The target is a helix-turn-helix protein from Jatrophihabitans sp. GAS493, with the sequence: MTTMTESPTVDLDQAAAICGVSKATIRKWVQRQHIRRLPGGRYDVHELLHWIDTRDPDALFARAGIAMRDRP

The starting antibody Fv, numbered sequentially along each chain, is: VH: EVQLQESGPSLVKPSQTLSLTCSVTGDSIDNGIWNWIRKFPGNKLEYMGYIILFDVTHYNPSLESRISITRDTSKNQYYLQLNSVTTEDTATYFCARSRRRNEAMYWGQGTTLTVSS VL: QAVVTQESALTTSPGETVTLTCRSSTGAVTGDHFANWVQEKPDHLFTGLIGGTSYRAPGVPARFSGSLIGDKAALTITGAQTEDEAIYFCALWYSGIWVFGGGTKLTVL

Co-folded model of the target and the binder:
């Protein structure tokens, strides 16, 4: 079967702007293995969107007690 | 309240390029995922693709050779271009916005485009 | 390519509870498909009802709810009303695109 179309990628500045967070926060997400840093300092847009959906404020409140969710 | 309004010609000839505009009010097109969806005669829906900040796009593989989605932030508009149309491209075309995938999409009113000689 | 399947038609009566389902050809529907439900009324009036499986859009009546039931996404209308007569589409997210079901025509008699 034909492979699906590859997800678009962005650099660190673009990833931060798309996600509405600081570059430091993107780096922390990589460190905590929530998202991957790809070759050339690229980030998968669909992976970023998936992680943002997981960090929805309603979902974050349901996960009460997760220390890092208040300070991404 | 965000509002989306499709506009463009209602008739295009085979082999030509279909071009549609989505005019957005109530929010900036820098915020969210801006989609094109079409509904064929017979009530079948097809997702066409999206554009987001920095002109990052993603297209349905079935259309990738023919589709282009672009935007103009100064007019708060985004656009659909579909090349080499055939009668099978006759459909009602919708623009739609979601800010994230866990949010229901907000749909425009739709515009019907017929491809005919 | 994934296929999303819905009941073609369902009939209910005012005050009854009806459940519409949304099946994926690739396996069980999960939260990672972000099931979306949209209502179509005459003259191409599309209203987003539910996103992310269960999140109701602002202004959508509380009688509409979304869930996962077994391997499917489900839209439940608790206490159906005559104005709920419409076509209901679900959409599932597959790595960058939405795939829509064929729609369910709901008749309320």
């Amino acid at each position: 079967m034909t492979t699906m179309t590859e997800s678009p990628t962005v650099d660190l500045d673009q990833a931060a702007a798309i996600c509405g967070v600081s570059k430091a926060t993107i780096r922390k997400w990589v460190q905590r293995q929530h998202i991957r840093r790809l070759p050339g300092g690229r980030y998968d847009v669909h992976e970023l969107l998936h992680w943002i959906d997981t960090r929805d404020p309603d979902a974050l409140f349901a996960r009460a007690g997760i220390a890092m969710r208040d300070r991404p | 309240e965000v509002q989306l309004q499709e506009s463009g010609p209602s008739l295009v000839k085979p082999s030509q390029t279909l071009s549609l505009t989505c005019s957005v009010t109530g929010d900036s097109i820098d915020n969210g995922i801006w989609n094109w969806i079409r509904k064929f005669p017979g009530n079948k829906l097809e997702y066409m693709g999206y554009i987001i900040l920095f002109d990052v796009t993603h297209y349905n593989p079935s259309l990738e050779s023919r589709i282009s989605i672009t935007r103009d932030t100064s007019k708060n508009q985004y656009y659909l271009q579909l090349n080499s149309v055939t009668t099978e491209d006759t459909a009602t075309y919708f623009c739609a916005r979601s800010r994230r995938r866990n949010e229901a999409m907000y749909w425009g009113q739709g515009t019907t485009l017929t491809v005919s000689s | 390519q994934a296929v999303v399947t819905q009941e073609s038609a369902l009939t209910t009566s005012p005050g009854e509870t009806v459940t519409l389902t949304c099946r994926s050809s690739t396996g069980a529907v999960t939260g990672d498909h972000f099931a979306n439900w949209v209502q179509e009324k005459p003259d191409h009036l599309f209203t987003g009802l539910i996103g992310g499986t269960s999140y109701r859009a602002p202004g959508v009546p509380a009688r509409f709810s979304g869930s996962l039931i077994g391997d499917k996404a489900a839209l439940t209308i608790t206490g159906a009303q005559t104005e709920d007569e419409a076509i209901y589409f679900c959409a599932l997210w597959y790595s960058g695109i939405w795939v829509f079901g064929g729609g369910t025509k709901l008749t309320v008699l």

All structures and outcomes here are computed predictions, and real binding may differ.

The first round combines heavy L53F, V56I and N102K, and the variant ranks worse than the starting design. Originally, heavy L53 rests against target A17, heavy V56 lies on target P8, and heavy N102 grazes target D53. The variant cannot be placed reliably on the target, so its contacts offer no explanation, and the starting sequence remains the working design.

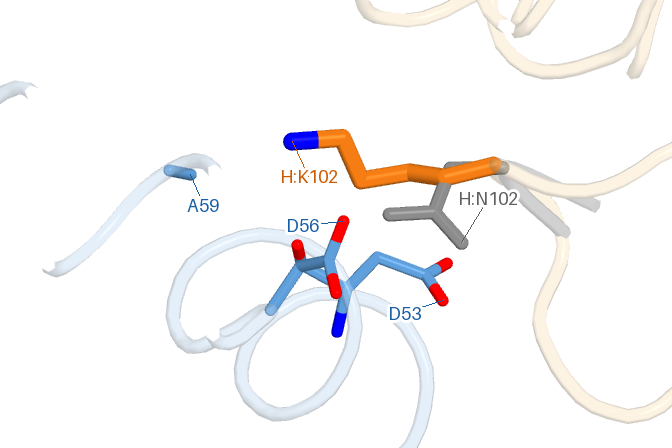
Heavy N102K laid onto the earlier pose near target D53, D56 and A59, with the old side chain gray, the new one orange and target residues blue. Throughout, dashed lines are the polar contacts of just the one model drawn; the text goes by what most predictions agree on, which may be fewer bonds.

Heavy V56A and T57P, in the second round, are predicted to diminish binding sharply. Both original residues meet target P8, the threonine only lightly. Alanine offers less nonpolar surface and proline may distort CDR-H2, but without a dependable new pose these remain inferences.

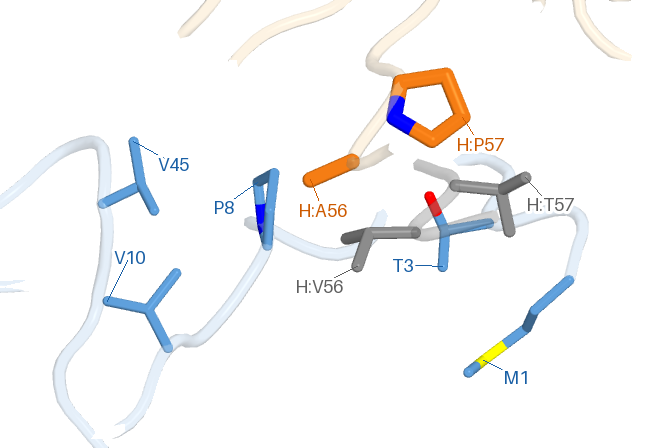
Heavy V56A and T57P, shown with target P8, V10 and V45.

In round three, heavy L53F and N102V are joined by light F34Y, and the combination ranks worse. The replaced residues touch target A17 (heavy L53) and target D53 (light F34 and, marginally, heavy N102). The new binding mode is uncertain. Heavy L53F has now appeared in two poorer variants, though never alone.

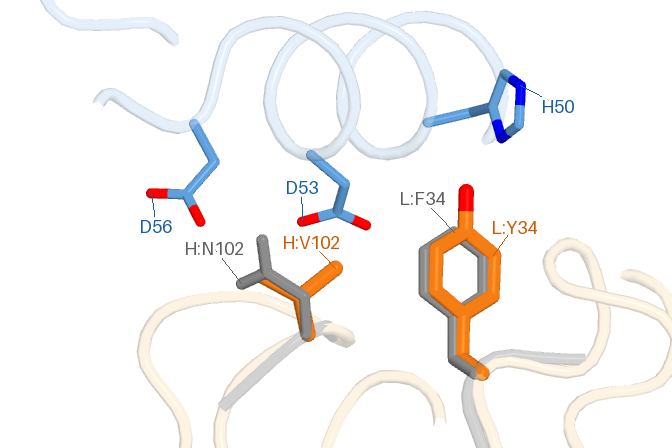
Light F34Y and heavy N102V laid onto the earlier pose, beside target H50, D53 and D56.

Round four pairs heavy N102R with light G31D and leaves the ranking about the same. Where the asparagine only brushed target D53, the arginine lies against it and hydrogen-bonds to its backbone. The pose adjusts, and heavy H58 gains a hydrogen bond to target T5, while light position 31 has no lasting contact in either form. The added contacts bring no clear benefit, and neither mutation is kept.

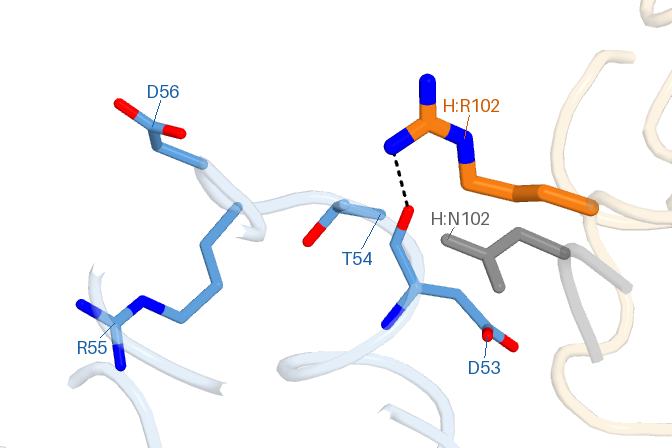
Heavy N102R beside target D53, T54, R55 and D56.

With heavy I33Y, heavy L53I and light Y94K, the fifth variant ranks far worse. In the working design, heavy I33 sits against target L49 and heavy L53 against target A17, whereas light Y94 has no consistent partner. A bulky tyrosine or a differently branched side chain may fit these nonpolar contacts poorly, although no trustworthy pose is available to show it.

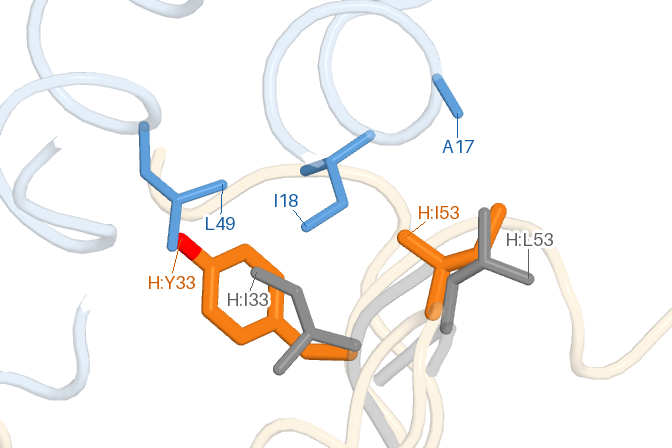
Heavy I33Y and L53I laid onto the earlier pose, with target A17, I18 and L49.

Round six introduces heavy R99L with light F34Y and R56P, a set predicted to boost binding. Light Y34 keeps the ring contact with target D53 and adds a hydrogen bond to target H50, which the phenylalanine side chain could not make. As the pose moves, heavy R100 comes against target D53 and heavy I33 leaves target L49. The new hydroxyl is a plausible contributor, but light F34Y also appeared in the poorer third variant, so context evidently matters. The other two positions make no steady target contact before or after, and could act indirectly. All three mutations enter the working design.

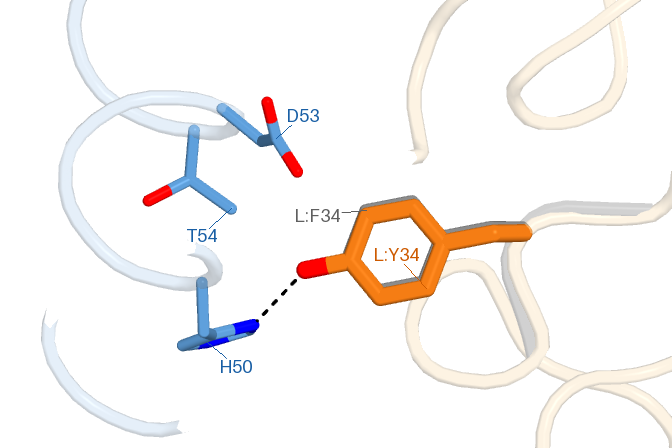
Light F34Y near target H50, D53 and T54, with the old binder laid onto the new pose.

Light S54N and G96Y follow in round seven and rank worse than this updated design. Light G96 scarcely reached target H46, while the tyrosine spreads over target T3, T5 and H46. Light position 54 stays out of the interface. The binder shifts and heavy P61 loses its contact with target T5, suggesting that the ring gains its place at some cost to the existing fit.

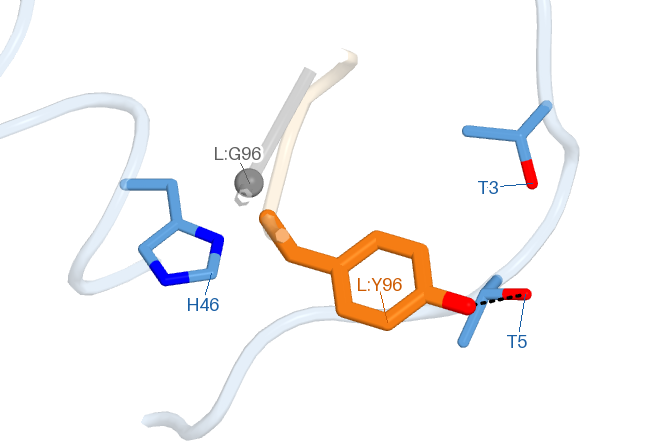
Light G96Y with target T3, T5 and H46.

The eighth round, heavy F54L with light Y55F, is predicted to diminish binding greatly. Heavy F54 covers Q14, A17 and I18 on a target helix, whereas light Y55 only skims target R71. Loss of the broad aromatic face on that helix is the likelier cause, but the mutations are not separated and the variant's placement is unresolved.

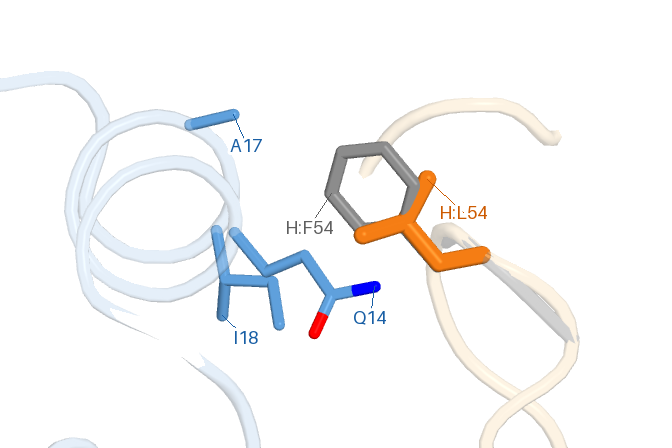
Heavy F54L laid onto the earlier pose, next to target Q14, A17 and I18.

In round nine, heavy H58T, heavy L99E and light P56F together rank far worse. Of the residues replaced, only heavy H58 consistently engages the target, at T5, P8 and H46. Threonine may be too short to span that site, and a charge at heavy position 99 may unsettle CDR-H3. The prediction yields no reliable complex in which to check either idea.

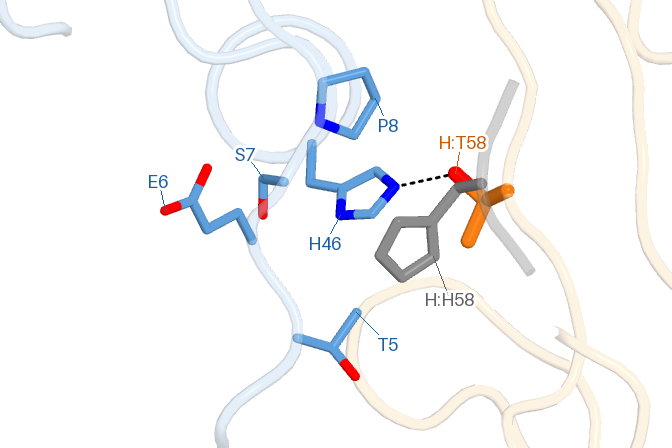
Heavy H58T with target T5, E6, S7, P8 and H46.

Heavy Y50S, heavy R100K and light S95D make up round ten, and predicted binding diminishes steeply. Heavy Y50 both leans on target H46 and hydrogen-bonds to it, a dual role that the much smaller serine is unlikely to fill. The contact of heavy R100 with target D53 and the faint one of light S95 with target T5 may also be affected, but the new arrangement is uncertain.

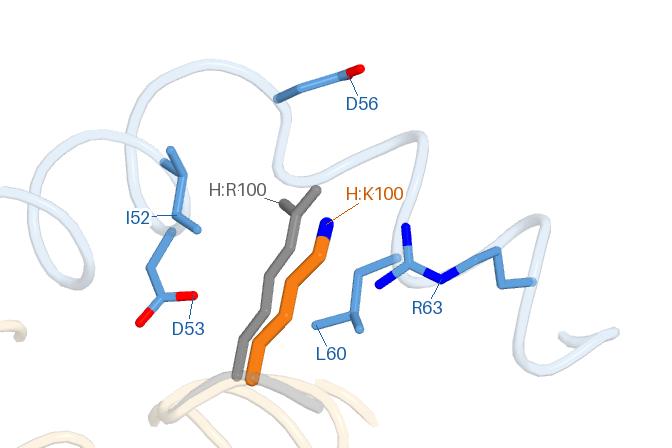
Heavy R100K laid onto the earlier pose, among target I52, D53, D56, L60 and R63.

Round eleven brings heavy I52T with light S54Y and Y55W, which rank far worse. Heavy I52 makes a hydrophobic contact with target I18, for which the smaller, polar threonine is probably less suited. Light S54 has no regular contact and light Y55 just reaches target R71, so larger rings there might crowd the periphery. No credible pose distinguishes these possibilities.

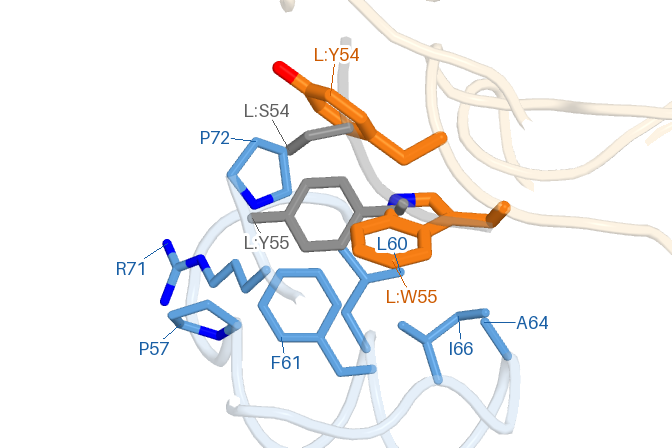
Light Y55W and S54Y, with target residues including P57, L60, F61 and R71.

Light S54Q and P56Q, in round twelve, leave predicted binding essentially unchanged. Although the pose moves, neither position holds a contact with the target before or after, consistent with their tolerance of glutamine. The working design is still that of round six.

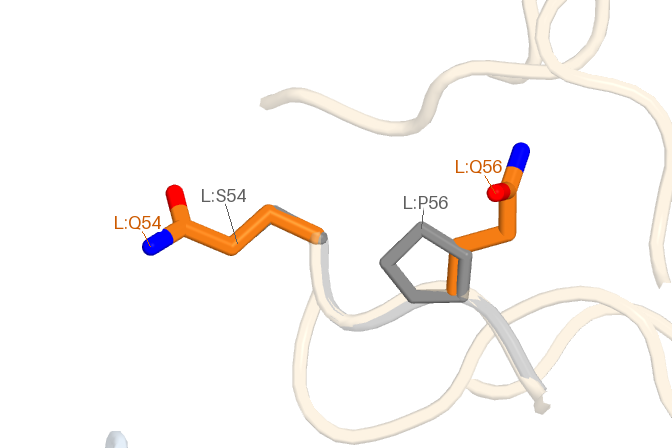
Light S54Q and P56Q, with the old binder laid onto the new pose and no target residue close enough to draw.

Round thirteen alters CDR-H3 with heavy R101L and N102K, and the variant ranks better. Heavy L101 gives up the arginine's salt bridge to target D53 and its contact with target H50, but retains a main-chain hydrogen bond to target D53 and still rests on target L49, a natural partner for leucine. Heavy N102 had by now settled against target D53, bonding to its backbone. In the shifted pose, heavy K102 bonds to target D53 through its own backbone, lies along target D53 and P57, and hydrogen-bonds to the backbone of the latter. Since heavy N102K was also in the poorer first variant, the gain cannot be assigned to lysine alone. Both mutations are carried forward.

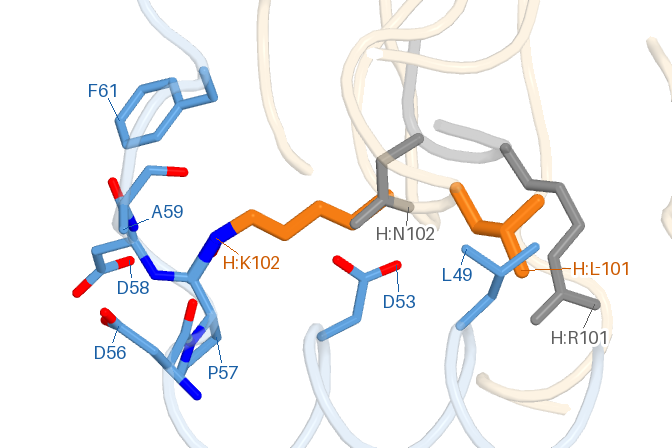
Heavy N102K and R101L, with target residues including L49, D53 and P57.

Heavy H58Y, light D32S and light Y55N are combined in round fourteen and are predicted to boost binding. Like the histidine, heavy Y58 contacts target P8 and H46, but it also lies against target T5 and directs its hydrogen bond to that residue's backbone. Light position 32 still only grazes target H50, and light position 55 loses a marginal contact with target P57. In the adjusted pose, light Y34 gains a bond to the backbone of target H50, while heavy P61 leaves target T5 and light W93 leaves target H46. The longer aromatic side chain may suit the target's N-terminal loop, though its effect is not isolated. The working design takes all three mutations.

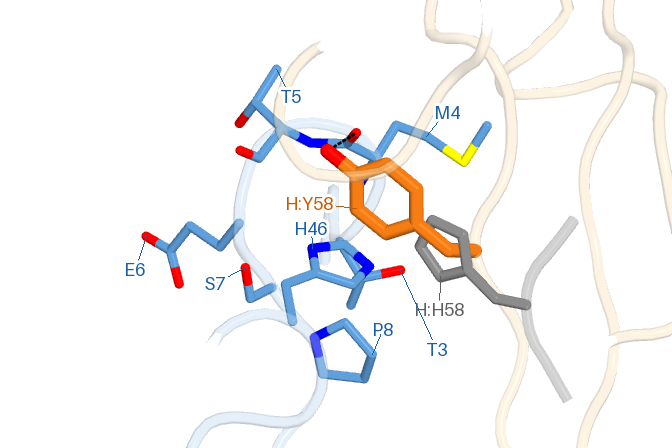
Heavy H58Y alongside target T3 through P8 and H46.

In round fifteen, heavy Y58P and Y59M with light Y34F rank far worse. Heavy P58 still touches target P8 and H46 but loses both the packing and the hydrogen bond at target T5. Light F34 lies against target H50, D53 and T54, yet lacks the hydroxyl to bond with target H50. Heavy M59 brushes target M4, where the tyrosine had no stable contact, and heavy R100 parts from target I52. Heavy V56 newly meets target V45 and light S32 bonds to target H50, but these gains apparently do not offset the lost tyrosine interactions or any strain from proline.

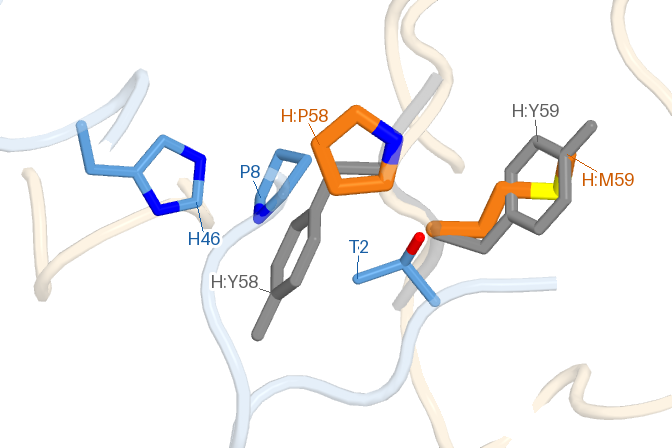
Heavy Y58P and Y59M near target T2, P8 and H46, with the old binder laid onto the new pose.

The best design overall is that of round fourteen, which ranks far better than the start and has a confidently predicted interface. It carries heavy H58Y, R99L, R101L and N102K together with light D32S, F34Y, Y55N and R56P, giving: VH: EVQLQESGPSLVKPSQTLSLTCSVTGDSIDNGIWNWIRKFPGNKLEYMGYIILFDVTYYNPSLESRISITRDTSKNQYYLQLNSVTTEDTATYFCARSLRLKEAMYWGQGTTLTVSS VL: QAVVTQESALTTSPGETVTLTCRSSTGAVTGSHYANWVQEKPDHLFTGLIGGTSNPAPGVPARFSGSLIGDKAALTITGAQTEDEAIYFCALWYSGIWVFGGGTKLTVL

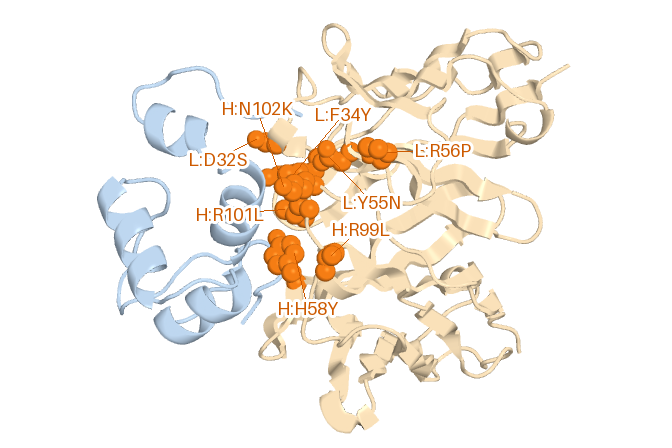
The whole final complex, with the target pale blue, the binder pale orange and side chains that differ from the start as orange spheres.

Against this target, the predictions favor a hydrophobic CDR-H2 surface, with heavy I52, L53 and an aromatic F54 covering the helix around target A17 and I18, and heavy V56 on target P8. They also favor tyrosines that both pack and hydrogen-bond: heavy Y50 at target H46, heavy Y58 at the target T5 backbone and light Y34 at target H50. Target L49 is met by aliphatic heavy I33 and L101 in the final complex. Target D53 takes a salt bridge from heavy R100 and main-chain hydrogen bonds from heavy L101 and K102, so the shape of CDR-H3 probably matters alongside its charge.

Because every round changes several residues, the cautions are inferences. The predictions disfavor variants that shrink the contacting side chains at heavy positions 50, 52, 54, 56 and 58, put proline at heavy 57 or 58, place large rings at heavy 33 or 53, or remove the hydroxyl of light Y34. Added contacts alone do not ensure a better ranking, and the favored designs are those that keep the hydrophobic patch and its neighboring hydrogen bonds intact.